Biochemist: The target is a Sel1 repeat family protein from Burkholderiaceae.

Target sequence: MSKYFLEGREVPETDAASAWFAHAASSGIEISRAIDIWEDAATLEGDNSRLAVGEAGIRIEFTTKK

Starting nanobody, numbered sequentially along the chain: QVKLQQSGGGLVQPGGSLRLSCAASESIDGDYFWGWYRQAPGNQRELVATILHRGLKFYADSVKGRFTISRDNAKNTVYLQMNNLEPGDTAVYYCNLQIRNPRGTWDEYWGQGTQVTVSS

Predicted complex (target, then binder):
């Protein structure tokens, strides 16, 4: 299960998501685009999307299960 | 083909409450989200509230704690409960539905708008 950090503090996913969507709204990013970025940032292949959510102070740390 | 029908709205005194409804003409399959927007004369349309597919809700700062978005998936309907209304909430309110299509992009649908007027 992934961990979510907001400004360096671990938070529930829902708090991180809320901060992202608030940032997106204030930055003029359409909600559909913000959803696409959020979903992509949660994948291992989503490096560019993680940079975008990083502008809102969000870091996602993955937990890989074997 | 999907059509959105809004209801509710009207004239209310400051401090009052209204509940807006918006129903889709058919069941919605797959990923989708609802939003409420408003537009006062001379202003750009602004996002008021949204409820995402997984149920996450968020609100514009100006309405937090006073407005609540909710949905009834069985009725293909979204609601906006508006409490403690202020004159600054006067606007035409629009519901918005976006549905993820098979290409992975979003089809967007708008309701017809309903007037909310907060005045003594």
């Amino acid at each position: 299960m992934s961990k979510y950090f907001l400004e360096g503090r671990e938070v529930p996913e829902t708090d991180a998501a809320s901060a992202w969507f608030a940032h997106a709204a204030s930055s003029g990013i359409e909600i559909s685009r913000a959803i696409d970025i959020w979903e992509d940032a949660a994948t291992l292949e989503g490096d560019n999307s993680r940079l975008a959510v990083g502008e809102a102070g969000i870091r996602i740390e993955f937990t890989t299960k074997k | 083909q999907v059509k959105l029908q809004q209801s509710g709205g009207g004239l209310v005194q400051p401090g009052g409450s209204l509940r807006l409804s918006c129903a889709a003409s058919e069941s919605i399959d797959g990923d989708y989200f609802w939003g409420w927007y408003r537009q006062a004369p001379g202003n750009q349309r602004e996002l008021v509230a949204t409820i995402l597919h997984r149920g996450l809700k968020f609100y514009a700062d100006s309405v937090k704690g006073r407005f609540t978005i909710s949905r009834d998936n069985a009725k293909n309907t979204v609601y906006l409960q508006m409490n403690n209304l202020e004159p600054g909430d006067t606007a035409v309110y629009y519901c918005n539905l976006q549905i993820r299509n098979p290409r992975g992009t979003w089809d967007e649908y708008w309701g017809q708008g309903t007037q909310v007027t907060v005045s003594s």

Structural biologist: Every structure here is predicted, and each verdict on binding is computed from those models rather than measured.

Biochemist: The first round is G30V, in the binder's CDR1. What does it do?

Structural biologist: G30 has no consistent contact with the target. Valine is expected to reduce affinity, and the variant cannot be placed reliably. Contacts don't explain this, though the loop may need glycine's flexibility.

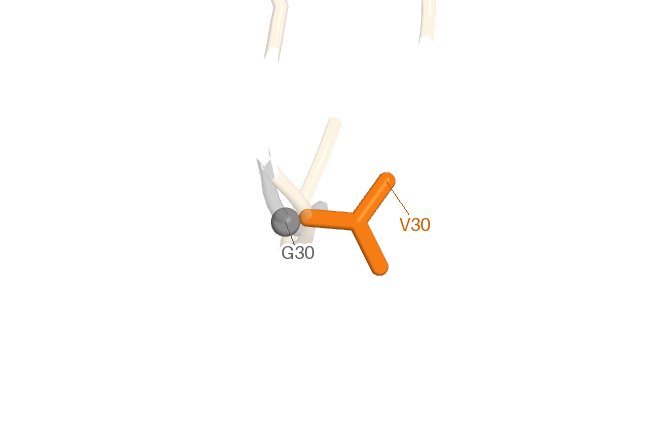
G30V overlaid on the parent's pose, with no target residue near enough to draw; close-ups show old side chains gray, new ones orange and target residues blue. Throughout, dashed lines are the polar contacts of just the one model drawn; the description keeps to bonds found in a majority of the models.

Biochemist: What about L56S, in CDR2?

Structural biologist: L56 rests against the target's A17 and F21. The serine variant is predicted to bind worse and has no dependable pose. A small polar side chain probably leaves that nonpolar patch uncovered.

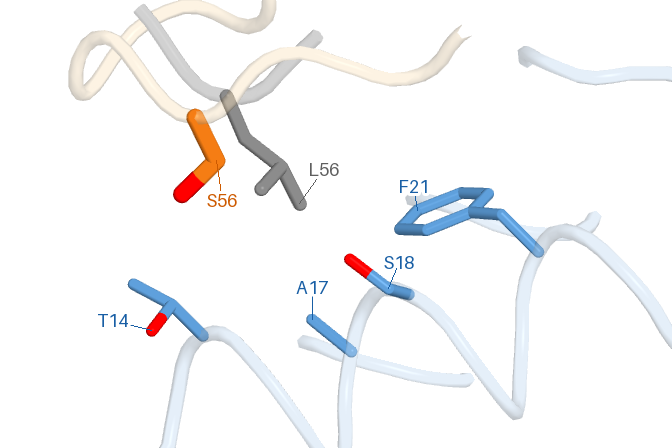
L56S with target residues T14, A17, S18 and F21.

Biochemist: And R100E, in CDR3?

Structural biologist: R100 forms salt bridges with the target's D36 and E39. The modelled interaction gets weaker, and the binding position becomes uncertain. Glutamate presumably forfeits the attraction to those acidic residues.

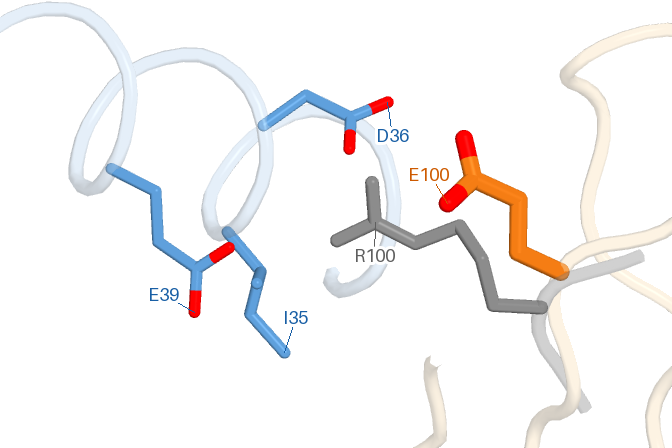
R100E with target residues I35, D36 and E39.

Biochemist: How does F33Y+F58R fare?

Structural biologist: F33, in CDR1, touches the target's I31, S32 and I35, while F58, in CDR2, touches F21 and I31. The pair is predicted to bind far worse, with no trustworthy pose. Both edits bring polarity to a greasy surface, but their effects can't be separated.

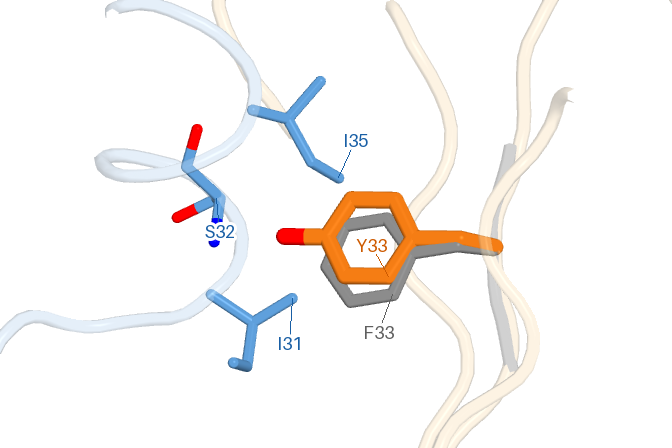
F33Y overlaid on the parent's pose, with target residues I31, S32 and I35.

Biochemist: What happens with F58K alone?

Structural biologist: It replaces the ring lying against the target's F21 and I31, and is expected to reduce affinity sharply. No clear binding position emerges. Trading aromatic contact for a charge is likely costly here, which could also account for the previous round.

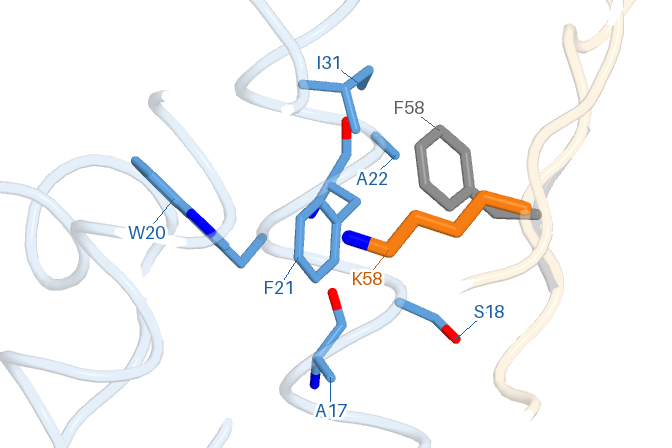
F58K overlaid on the parent's pose, with target residues including F21, A22 and I31.

Biochemist: What does R100N give?

Structural biologist: Again the edit replaces the arginine paired with the target's D36 and E39. The modelled interaction gets much weaker, and the pose is unresolved. Short, neutral asparagine cannot make salt bridges, though that doesn't explain why it fares worse than glutamate.

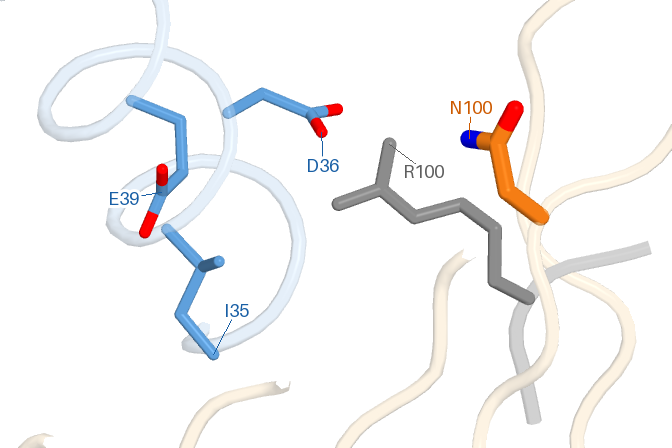
R100N with target residues I35, D36 and E39.

Biochemist: Next is F58Y+E108P.

Structural biologist: F58 contacts the target's F21 and I31, while E108, in CDR3, has no lasting contact. Together the edits are expected to enhance affinity, so this becomes the parent sequence. Y58 meets F21 and A22, and P108 stays off the target. Elsewhere, the binder's T50 gains I31 and L56 gains E13, while W106 loses I35. Tyrosine may reseat CDR2, or proline may stiffen CDR3; neither can be credited alone.

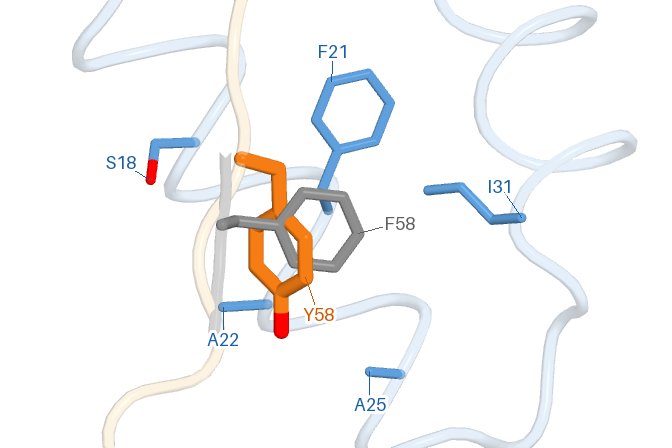
F58Y with target residues S18, F21, A22, A25 and I31.

Biochemist: And F33L+L56I on that parent?

Structural biologist: F33 covers the target's I31, S32 and I35, and L56 now lies along E13, T14 and A17. This variant is predicted to bind much worse and cannot be docked with confidence. Both side chains stay hydrophobic, so shape probably matters at one or both sites.

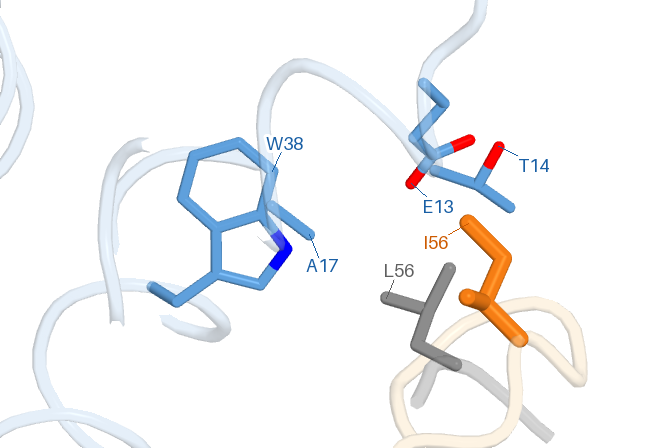
L56I with target residues E13, T14, A17 and W38.

Biochemist: What about K57L, in CDR2?

Structural biologist: K57 makes no regular contact with the target. With leucine the modelled interaction gets stronger, and the edit joins the parent sequence. L57 hydrogen-bonds to the target's S18 through its backbone, so the side chain may help indirectly, by settling the main chain.

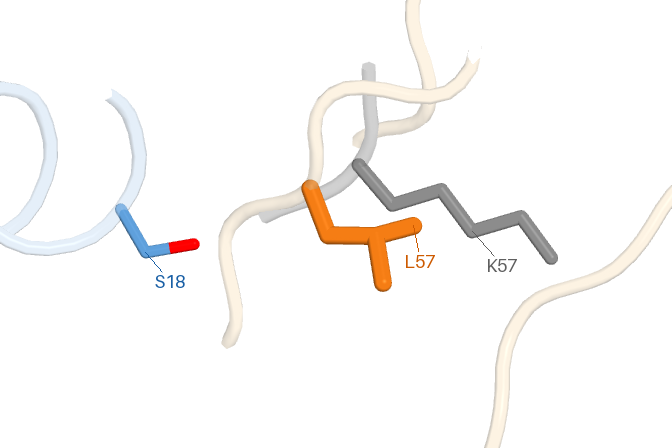
K57L with target residue S18.

Biochemist: How does L52I+R100Q compare?

Structural biologist: L52, in CDR2, touches the target's F21 and I35, and R100 pairs with D36 and E39. The combination is expected to reduce affinity. I52 keeps only I35, and Q100 finds no steady partner. The lost salt bridges are a plausible cause, but isoleucine's share is unknown.

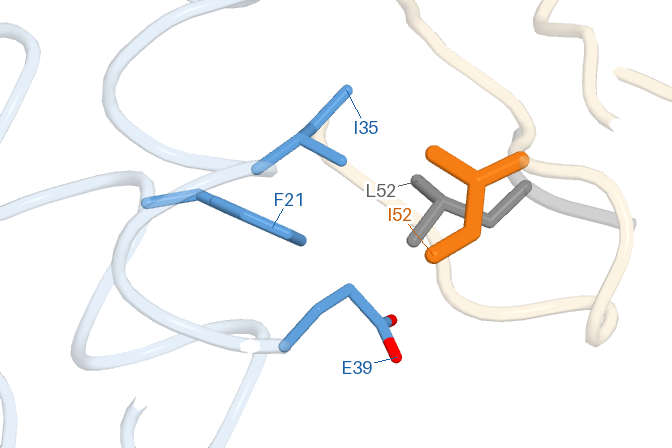
L52I with target residues F21, I35 and E39.

Biochemist: And R100T by itself?

Structural biologist: The parent's arginine still bridges to the target's D36 and E39. With threonine, the nanobody is predicted to bind worse. T100 makes no sustained contact, and its hydroxyl seems a poor substitute for a long, positive side chain.

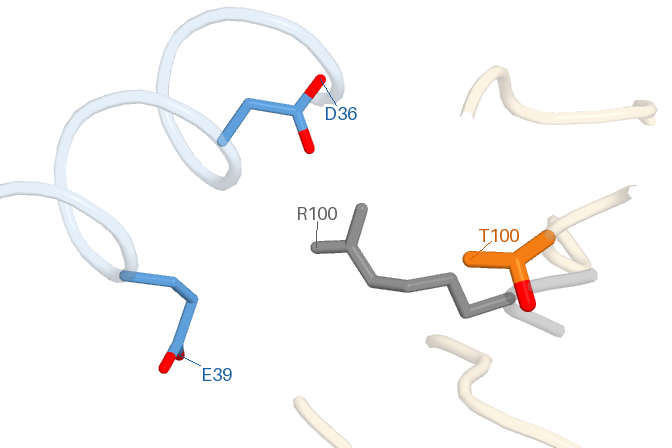
R100T with target residues D36 and E39.

Biochemist: What does T50W do, in CDR2?

Structural biologist: T50 sits against the target's I31. The modelled interaction gets far weaker with tryptophan. W50 reaches F21, I31 and I35, but the binder's L52 loses F21. The bulky ring probably crowds its neighbours, so extra contact need not mean a better fit.

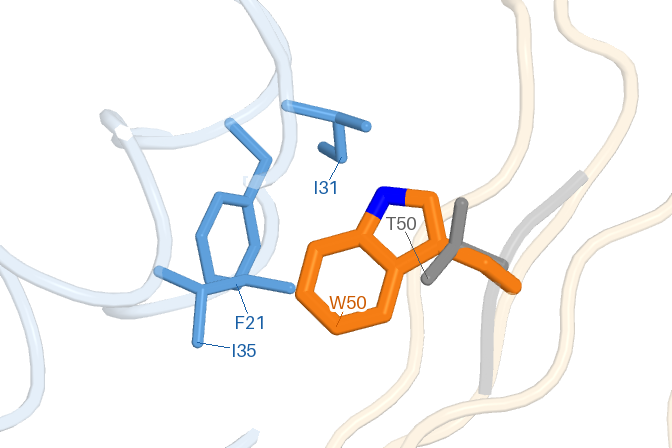
T50W with target residues F21, I31 and I35.

Biochemist: Then comes L56R.

Structural biologist: L56 lies along the target's E13, T14 and A17. Arginine is expected to reduce affinity greatly, leaving no credible pose. Although E13 offers a negative charge, this site appears to prefer leucine's nonpolar shape, as serine also suggests.

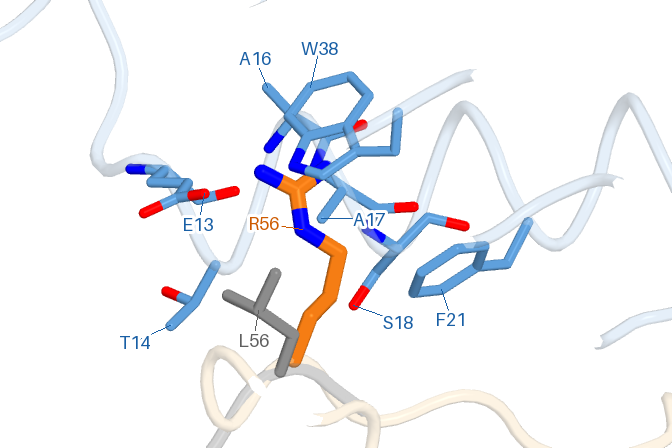
L56R overlaid on the parent's pose, with target residues including E13, T14, A17 and F21.

Biochemist: How about R100Y?

Structural biologist: Tyrosine takes the place of the arginine that engages the target's D36 and E39. The variant is predicted to bind far worse. Y100 holds no stable contact, so size without positive charge apparently isn't enough.

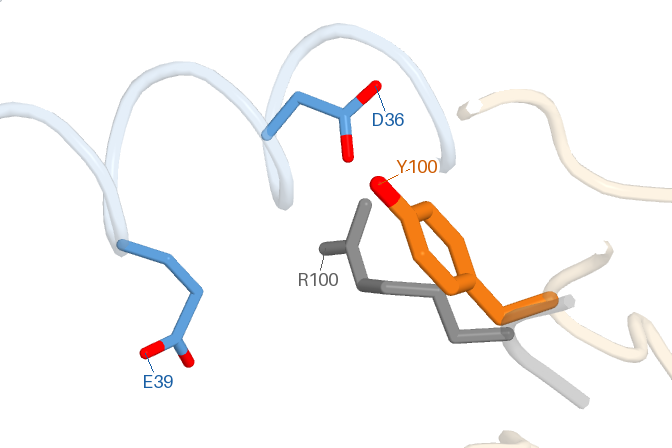
R100Y with target residues D36 and E39.

Biochemist: What about G55R+Y58W, both in CDR2?

Structural biologist: G55 only grazes the target's T14, while Y58 by now rests on F21, A22 and A25. The modelled interaction gets much weaker, and the placement is unreliable. Tryptophan may be too large, or arginine may disturb the loop; the pair doesn't say which.

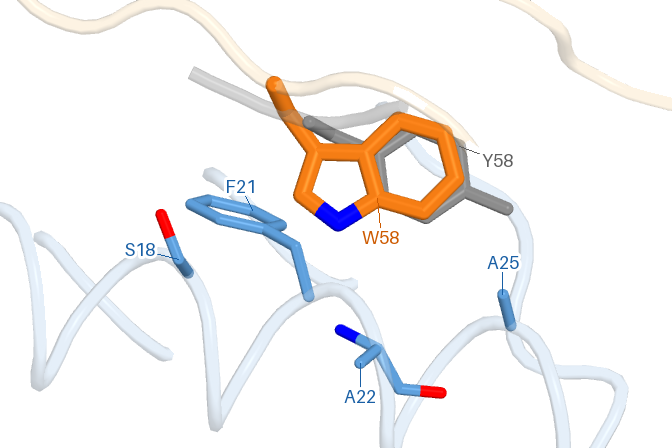
Y58W with target residues S18, F21, A22 and A25.

Biochemist: And L52T?

Structural biologist: L52 contacts the target's F21 and I35. Threonine is expected to enhance affinity greatly, and it enters the parent sequence. T52 keeps I35 and gives up F21, which the binder's L56 now reaches. The smaller side chain may let the loop settle closer. I52 also gives up F21, but its pairing with R100Q prevents a fair comparison.

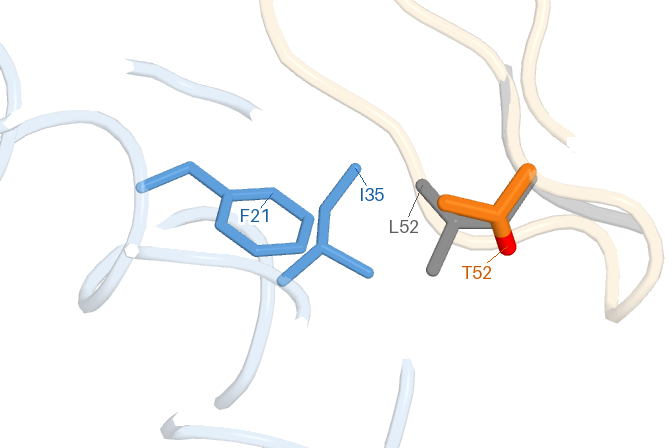
L52T with target residues F21 and I35.

Biochemist: What does G55Y do?

Structural biologist: G55 just brushes the target's T14. Predicted binding stays about the same, so the parent sequence keeps glycine. Y55 is equally marginal against T14, suggesting room for a ring but little for it to grip.

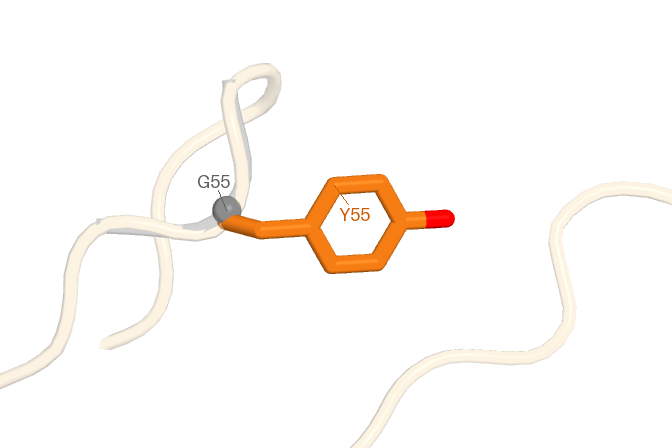
G55Y, with no target residue near enough to draw.

Biochemist: Which design comes out best overall?

Structural biologist: The one carrying L52T+K57L+F58Y+E108P. It is predicted to bind far better than the starting nanobody, with a confidently modelled interface.

Its sequence is: QVKLQQSGGGLVQPGGSLRLSCAASESIDGDYFWGWYRQAPGNQRELVATITHRGLLYYADSVKGRFTISRDNAKNTVYLQMNNLEPGDTAVYYCNLQIRNPRGTWDPYWGQGTQVTVSS

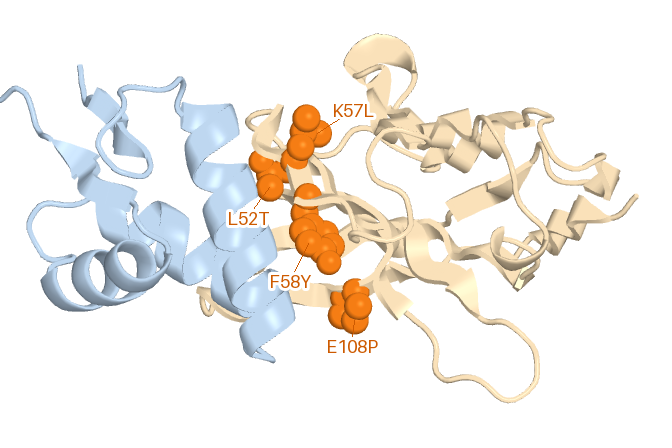
The final complex, with the target pale blue, the binder pale orange and side chains that differ from the start as orange spheres.

Biochemist: So what does this target want from a binder?

Structural biologist: The predictions favor close-fitting cover for its helical, nonpolar patch around F21, I31 and I35. On the binder, F33 spans I31, S32 and I35, with framework L47 also against I31. Positions 50 and 52 suit compact threonines, on I31 and I35 respectively. Position 56 favors leucine, along E13, T14, A17 and F21. Position 58 suits a ring of moderate size, here tyrosine on F21, A22 and A25, although it arrives together with P108. Leucine at 57 comes with a backbone hydrogen bond to S18.

The acidic residues around that patch call for positive partners. R100 pairs with the target's D36 in the final model, and every variant replacing it is predicted to bind worse. R54 pairs with E13 and E39, and W106 touches S32 and hydrogen-bonds to D36, though neither binder position is tested by an edit.

The predictions argue against positive charge at 56 or 58, serine at 56, tryptophan at 50, valine at 30 and giving up arginine at 100. Changes to F33 fare poorly too, but only ever appear alongside another edit.